# Design review: minibinder edits against RsbW

The target was the serine/threonine-protein kinase RsbW from Geodermatophilaceae.

Target sequence: MDISFTVRLPVDVSSVPFVRGLCRQALEHLQVDRPVIEETTLALTEACANVVQHSGEHAEYEVSVTIHDDLCRITVVDDGTGSDRAEAAARSDPDGDGGAGLRLMQALVDSLDFRRDAEGRHRMSLEKRLSSRPPLRLLGHS

Starting binder: MRLIVDSKDPEEGFNRALDFVDDVIEEVKGTGKRLELRLIVRAPGILISANVRGEAVSFLELLKKFLREQKKMFVAGGVPVKIDLEIEELN

Co-folded model of the target and the binder:
Amino acid sequence: MDISFTVRLPVDVSSVPFVRGLCRQALEHLQVDRPVIEETTLALTEACANVVQHSGEHAEYEVSVTIHDDLCRITVVDDGTGSDRAEAAARSDPDGDGGAGLRLMQALVDSLDFRRDAEGRHRMSLEKRLSSRPPLRLLGHS
Amino acid sequence: MRLIVDSKDPEEGFNRALDFVDDVIEEVKGTGKRLELRLIVRAPGILISANVRGEAVSFLELLKKFLREQKKMFVAGGVPVKIDLEIEELN
Repeated sequence: MDISFTVRLPVDVSSVPFVRGLCRQALEHLQVDRPVIEETTLALTEACANVVQHSGEHAEYEVSVTIHDDLCRITVVDDGTGSDRAEAAARSDPDGDGGAGLRLMQALVDSLDFRRDAEGRHRMSLEKRLSSRPPLRLLGHS
Repeated sequence: MRLIVDSKDPEEGFNRALDFVDDVIEEVKGTGKRLELRLIVRAPGILISANVRGEAVSFLELLKKFLREQKKMFVAGGVPVKIDLEIEELN
């Protein structure tokens, strides 16, 4: 099963609920377990919020969500007009306010990566495995 | 199959897209075909693209959910919309 969508929007707090809604609908359609849906959409929200909070005037951002089998990959790219604060917040001391968002995302996803592309845009990539069913029931018959 | 809508009334535009998807569902229902769905929605300062590949009926139903969510956003904003929706058979 292959689902991908990409949204390019002006940096605006009101855009985050819309992107979250599209992601939630895709995950619900695939009958992903509700706790996994909540973790994934919360991580998406934190990633978008960091861009919105740290971008300059008239900035745009792009969110891509790709679901292949049981792996969800979310990539958030700003247009390079913001400071490196989103990257710095991701690397900041756990005692800082920006560190709380990083720690939350790291706790909610299986992989978190920050990079700067050749065009100078900040790229945040998250990966979440959507399968959470333990095989314990099969092993409980011994 | 392709629909291109350029509408100053976003409600009308999305309703036409939803009707088009319903027509495709009726055409492919029961065939077991796999499809690729390509959706592009444009408005001032906004570009949304979606690509879905898989079983026809299941993914056309998801596309309807996406279109309904986008309809809510664009109707609230009152902005004109351009919708380009293409549906191709795979193999």

All structures and outcomes described here were predicted by a model, and none was measured in an experiment.

## G45F/F66T

The first mutant changed binder G45, a loop residue that grazed target R8, L9 and P10, and F66, which reached from helix 2 to target F5, L22, Q25 and A26. The modelled interface deteriorated sharply, and the starting binder remained the working design. The mutant could not be placed reliably. Small, polar threonine probably suited that largely hydrophobic patch poorly, although the bulkier loop may also have mattered.

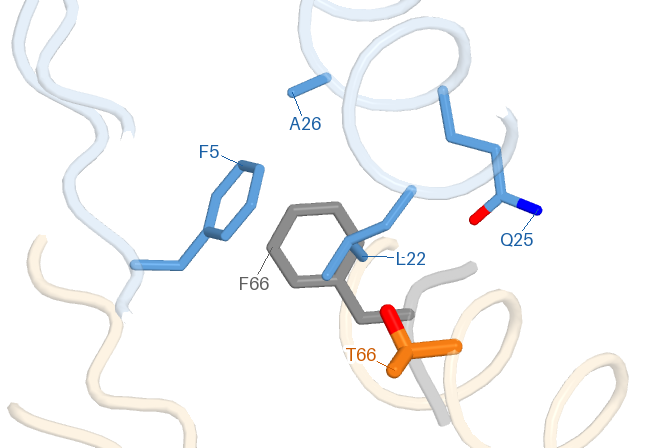
F66T near target F5, L22, Q25 and A26, with the old side chain gray, the new one orange and target residues blue. In every panel, a dashed line is a polar contact in that particular model; the text goes by what most predictions agree on, which may be fewer bonds.

## I48T/F59W

On binder strand 3, I48 rested against target V7 and F18, while F59 on helix 2 covered target M1 and I3. Editing both caused a large deterioration. No dependable bound arrangement emerged, so the cause was uncertain: threonine may have offered too little hydrophobic surface, or tryptophan may have been too bulky.

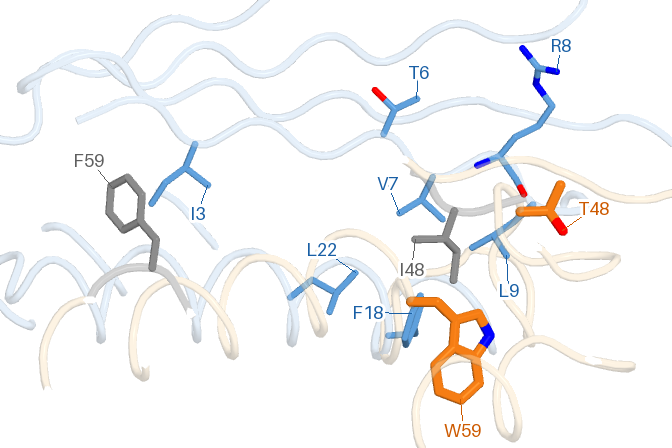
F59W and I48T laid onto the earlier pose, with target I3, V7, F18 and neighbours.

## V52I/G77R

Binder V52 on strand 3 contacted target I3, and G77 on helix 2 had no consistent partner. The modelled interface improved greatly, and this mutant became the working design. I52 still met I3, while R77 only brushed target P10, D12 and S14. Isoleucine may have filled its space better, and replacing a flexible glycine may have steadied the helix, but neither edit was tested alone.

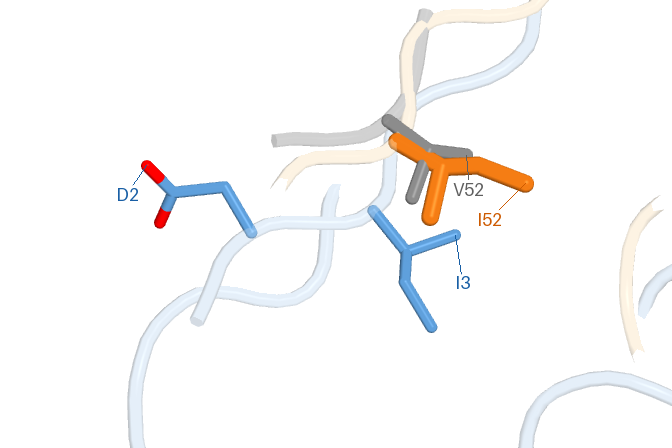
V52I beside target D2 and I3.

## I52H/S58L

Binder I52 lay against target I3, and S58 on helix 2 hydrogen-bonded to target H29 through both backbone and side chain. With these edits the modelled interface deteriorated severely. H52 still reached I3, and L58 kept the backbone bond but traded the side-chain bond for packing. Binder I46 lost target L9, and binder F66 lost target A26. Setting a polar histidine against hydrophobic I3 was one plausible cause.

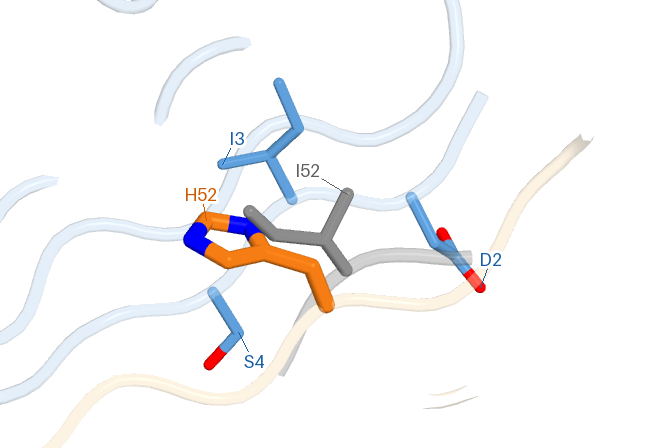
I52H with target D2, I3 and S4.

## L47Y/A50V

Both edits fell on binder strand 3, where the L47 backbone paired with that of target R8 and A50 touched target F5. The modelled interface improved, and both were carried forward. Y47 and V50 kept the same partners, so the contacts did not explain the gain. Tyrosine and valine both favor strands and may have stabilized the paired conformation.

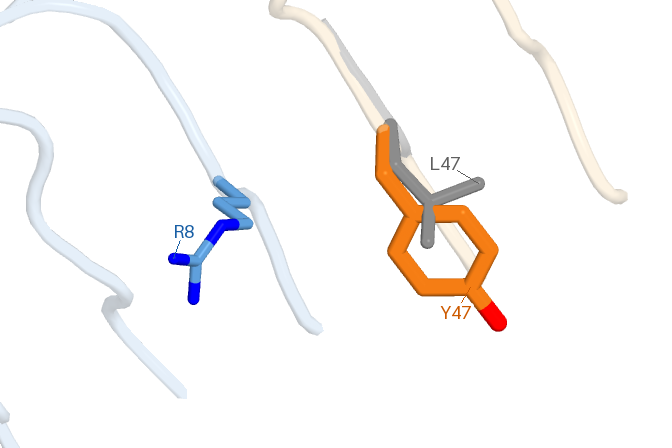
L47Y next to target R8.

## N51Q/E69L

Binder N51 shared a backbone hydrogen bond with target S4. On helix 2, E69 leaned on target F18 and L22 and hydrogen-bonded to Q25. The modelled interface held level, and neither edit was kept. Q51 preserved the backbone bond, L69 lay along target G21, L22 and Q25, and binder V50 lost target F5. Leucine's packing may have offset the missing polar bond.

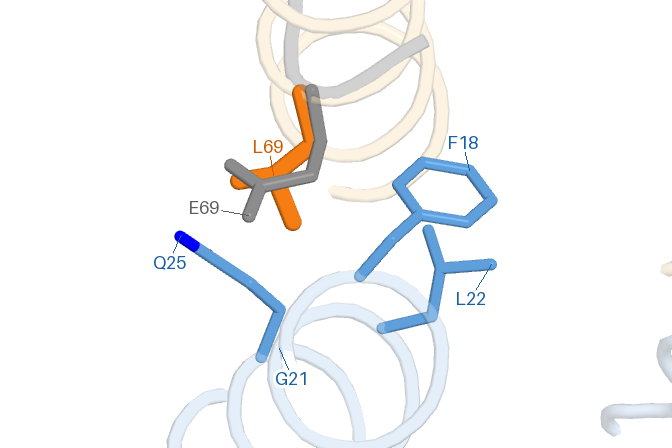
E69L among target F18, G21, L22 and Q25.

## M73F

In the working design, M73 on helix 2 contacted target L9 and F18. Phenylalanine left the modelled interface essentially unchanged, so methionine stayed. The ring reached the same residues, while binder L62 lost target A26. Either hydrophobic side chain seemed able to cover this patch.

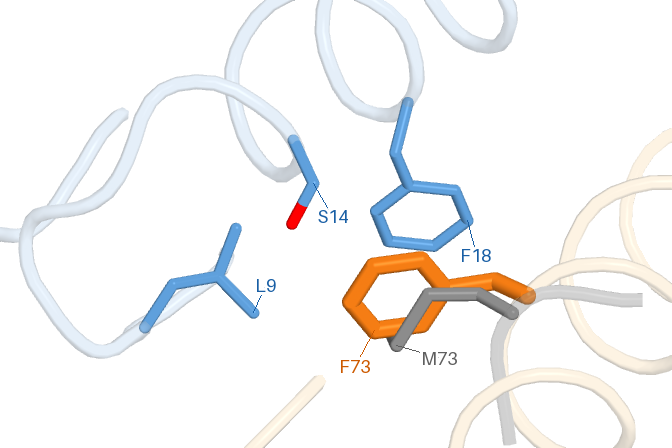
M73F facing target L9, S14 and F18.

## N51L/F66P

This mutant altered binder N51, paired with target S4, and F66, nestled among target I3, F5, L22, Q25 and A26. A steep deterioration followed. L51 kept its backbone bond, but P66 reached only L22 and Q25. Along the same helix, binder S58 lost a hydrogen bond to target H29, F59 lost target L30, and L62 lost target I3. Proline, which lacks a backbone NH, probably distorted helix 2.

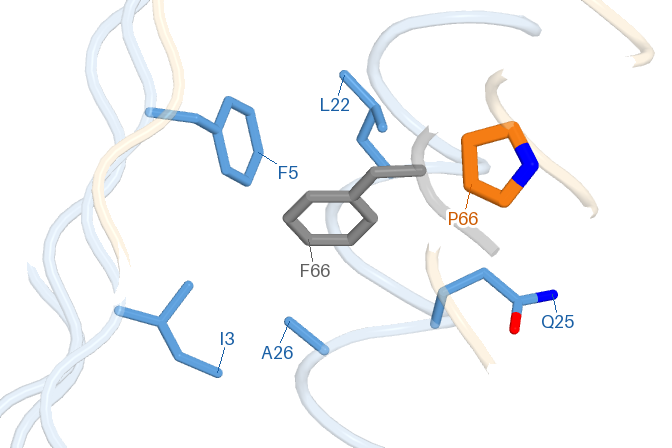
F66P with target I3, F5, L22, Q25 and A26.

## Y47P/F59A

Binder Y47 paired through its backbone with target R8, and F59 spanned target M1, I3, H29 and L30. The modelled interface deteriorated. P47 only grazed target R8 and P10, and A59 scarcely reached I3. The binder shifted, with its S49 now bonding to target R8 instead of T6. That slip in register suggested that proline had interrupted the strand pairing, though this mutant did not separate the edits.

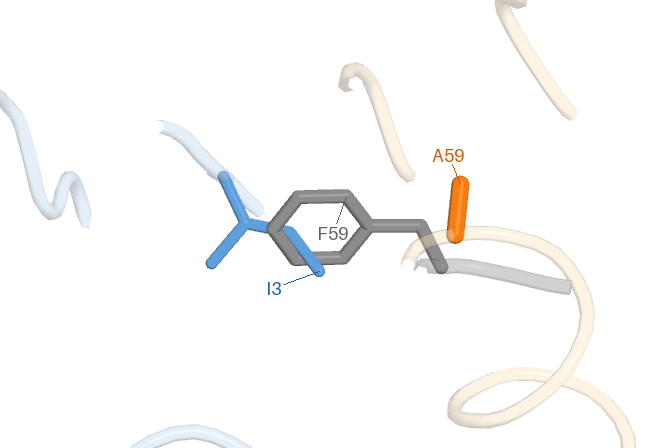
F59A near target I3, with the old binder laid onto the new pose.

## E69L

This time binder E69, which touched target F18 and L22 and bonded to Q25, was edited alone. There was no appreciable change in the modelled interface, and glutamate stayed. L69 contacted target F18, G21, L22 and Q25, suggesting that nonpolar contact along this target helix could stand in for the hydrogen bond.

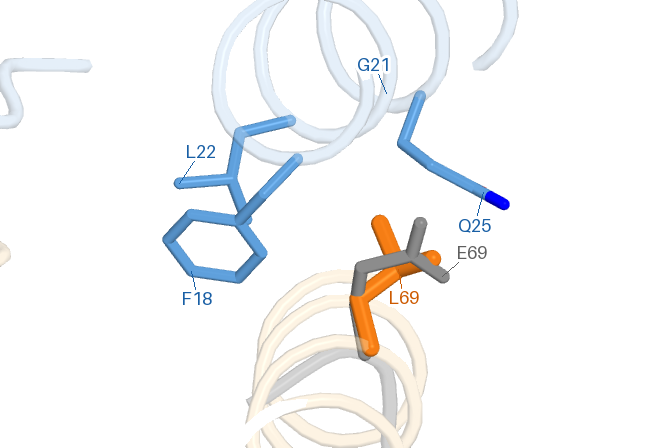
E69L against target F18, G21, L22 and Q25.

## Q70T/R77I

On binder helix 2, Q70 touched target F18, and R77 by now formed a salt bridge with target D12 and a hydrogen bond to S14. The modelled interface neither improved nor deteriorated, and the working design stood. T70 still met F18, whereas I77 merely skimmed target V13. Arginine's polar contacts appeared dispensable, perhaps because water competes well for such partners.

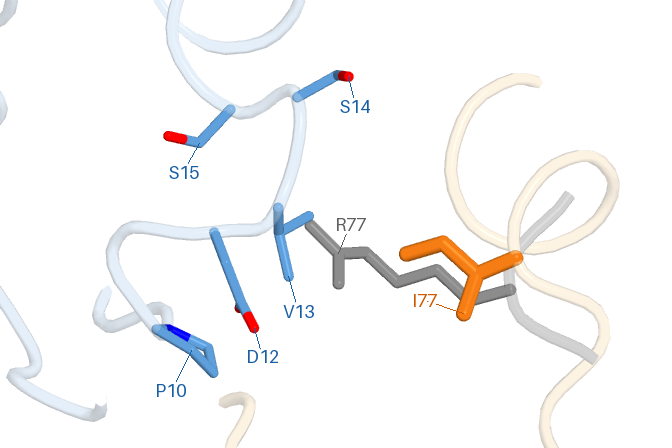
R77I near target P10, D12, V13, S14 and S15.

## F59A

Binder F59, whose ring contacted target M1, I3, H29 and L30, was now shortened with no accompanying edit. The modelled interface improved, and A59 joined the working design. Alanine kept only a faint contact with M1. Binder I52 switched from target I3 to M1 and E69 gained target G21, while V50 lost target F5 and L62 lost target A26. The ring may have crowded this end of the interface, though the contacts gave no clear explanation. The result pointed to Y47P as the harmful edit in Y47P/F59A.

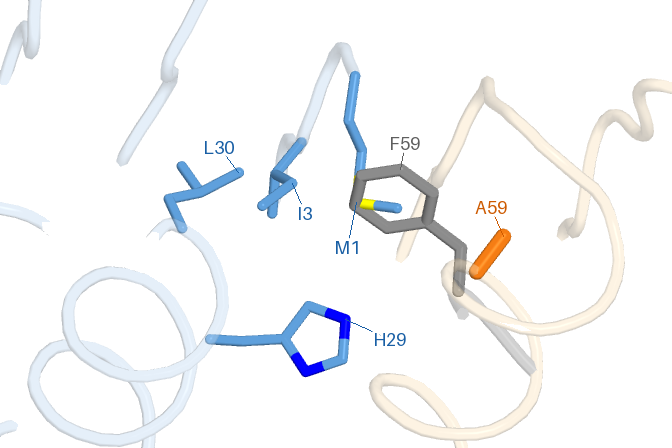
F59A with target M1, I3, H29 and L30.

## K65R

K65 on binder helix 2 ran alongside target Q25 and hydrogen-bonded to H29. With arginine the modelled interface stayed about the same, and lysine was retained. R65 touched and hydrogen-bonded to both residues. The added bond apparently contributed little beyond what a long, basic side chain already supplied.

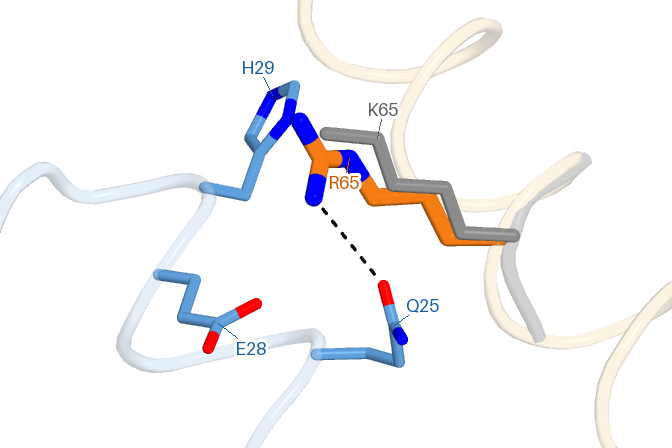
K65R beside target Q25, E28 and H29.

## S49T/R77L

Binder S49 paired with the backbone of target T6, and R77 engaged target D12 and S14. These edits made no real difference to the modelled interface and were not kept. T49 maintained the pairing, while L77 found no lasting partner. Arginine's contacts again looked optional, so any earlier benefit of G77R may have come from removing glycine.

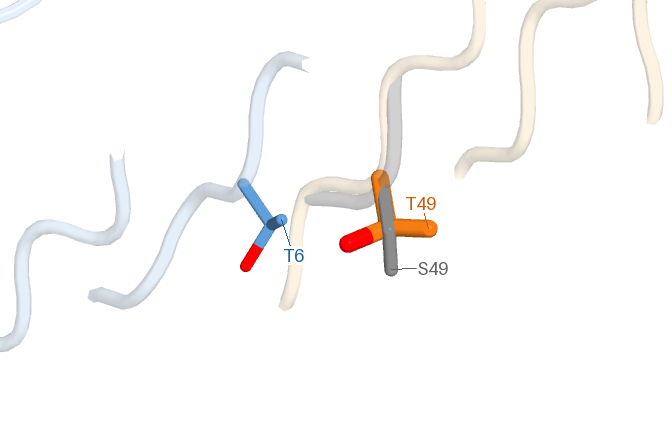
S49T opposite target T6.

## S58V

Binder S58 held target H29 through backbone and side-chain hydrogen bonds. The modelled interface was steady after the edit, and serine remained. V58 kept the backbone bond and rested against target M1 and H29. The hydroxyl thus seemed replaceable, which cast more suspicion on histidine in I52H/S58L.

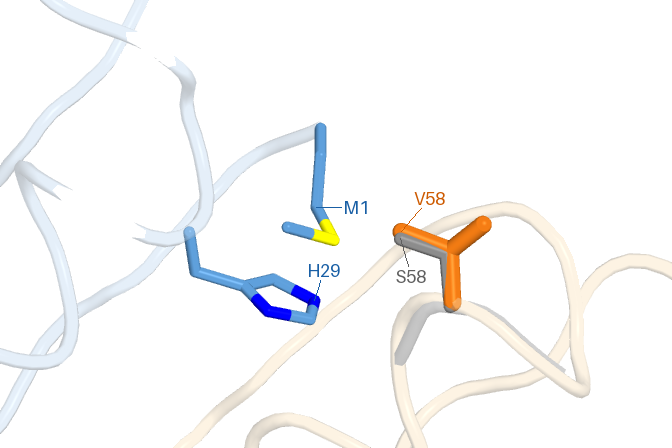
S58V near target M1 and H29.

## N51L

Binder N51, the backbone partner of target S4, was next changed to leucine alone. The modelled interface was much as before, and the edit was not adopted. L51 made the same bond, which involves no side-chain atoms. This implicated proline in the deterioration of N51L/F66P.

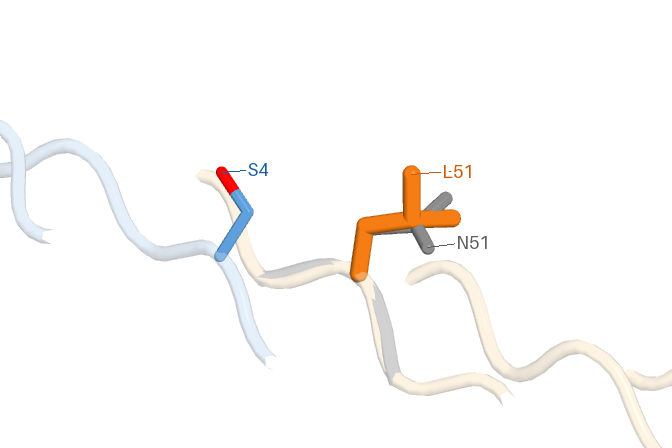
N51L opposite target S4.

## F66L/M73F

Binder F66 contacted target I3, F5, L22, Q25 and A26, and M73 lay on target F18. Changing both left the modelled interface about level, and the working design stood. L66 retained only L22, F73 touched target S14 and F18, and binder V50 regained target F5. A helix-friendly hydrophobic residue may have sufficed at position 66, although compensation by F73 could not be excluded.

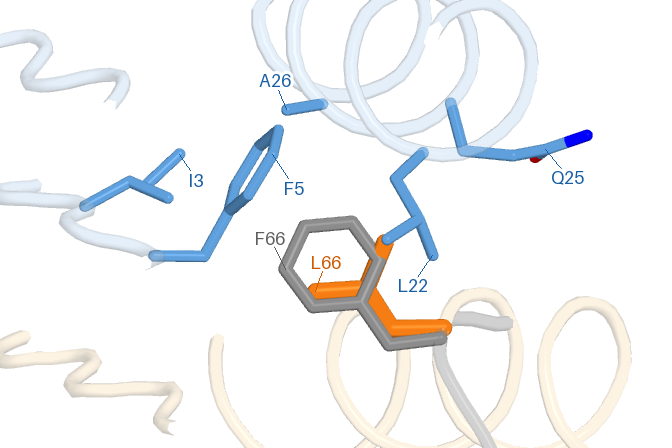
F66L among target I3, F5, L22, Q25 and A26.

## G45N/S49P

Binder G45 lightly touched target R8, L9 and P10, and S49 paired with target T6. The modelled interface deteriorated greatly. N45 had no stable partner, and the binder strand slid, so that P49 bonded to target R8 and N51 to target T6. Binder I46, Y47 and I48 lost target L9, R8 and V7, respectively, and a new salt bridge from binder R34 to target D2 did not compensate. Proline probably broke the original pairing, though losing the loop glycine may have contributed.

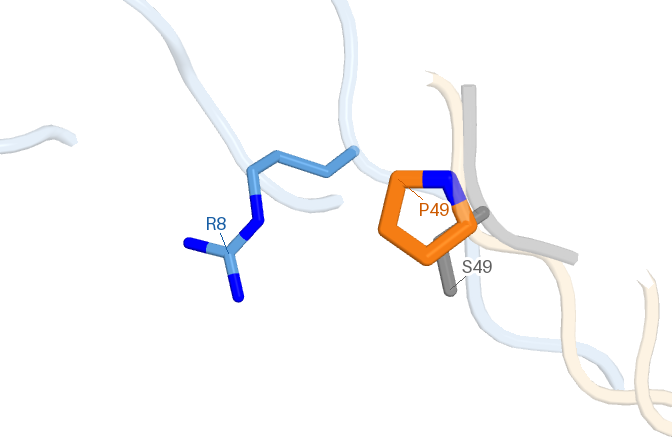
S49P at target R8, with the old binder laid onto the new pose.

## The final design and what the target wanted

The best design was the F59A mutant, which carried L47Y/A50V/I52/F59A/G77R with I52 coming from V52I. Its modelled interface was confidently predicted and greatly improved over the start.

Final binder: MRLIVDSKDPEEGFNRALDFVDDVIEEVKGTGKRLELRLIVRAPGIYISVNIRGEAVSALELLKKFLREQKKMFVARGVPVKIDLEIEELN

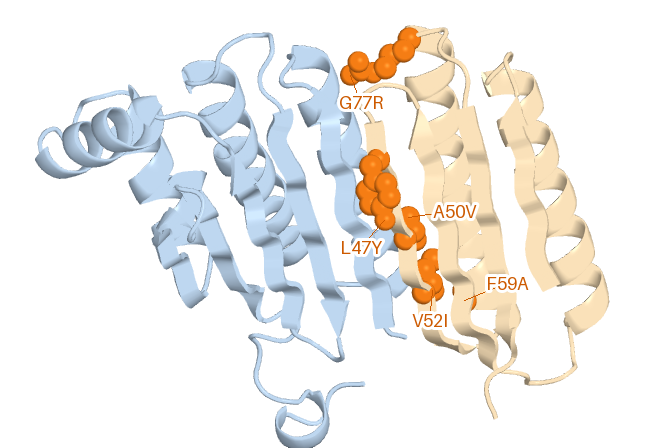
The final complex, with the target pale blue, the binder pale orange and side chains that differ from the start as orange spheres.

The predictions favored a binder strand held in register, with the backbones of positions 47, 49, 51 and 53 paired to target R8, T6, S4 and D2. Side chains at 49 and 51 could vary, and strand-forming residues at 47 and 50 helped as a pair. Isoleucines at 46, 48 and 52 supplied hydrophobic cover for target L9, V7, F18 and M1.

On binder helix 2, the favored design placed hydrophobic L62 and F66 against the patch around target I3, F5 and L22, and M73 against target F18. Alanine was preferred to phenylalanine at 59, and replacing glycine at 77 helped together with V52I. Binder S58, K65, E69 and R77 made polar contacts with target H29, Q25, D12 and S14, but those at 58, 69 and 77 could be given up at little predicted cost.

The predictions argued most consistently against proline in the paired strand or at position 66. Polar residues at binder positions 48, 52 and 66, tryptophan at 59 and replacements for G45 also looked risky, although each was seen only alongside another edit.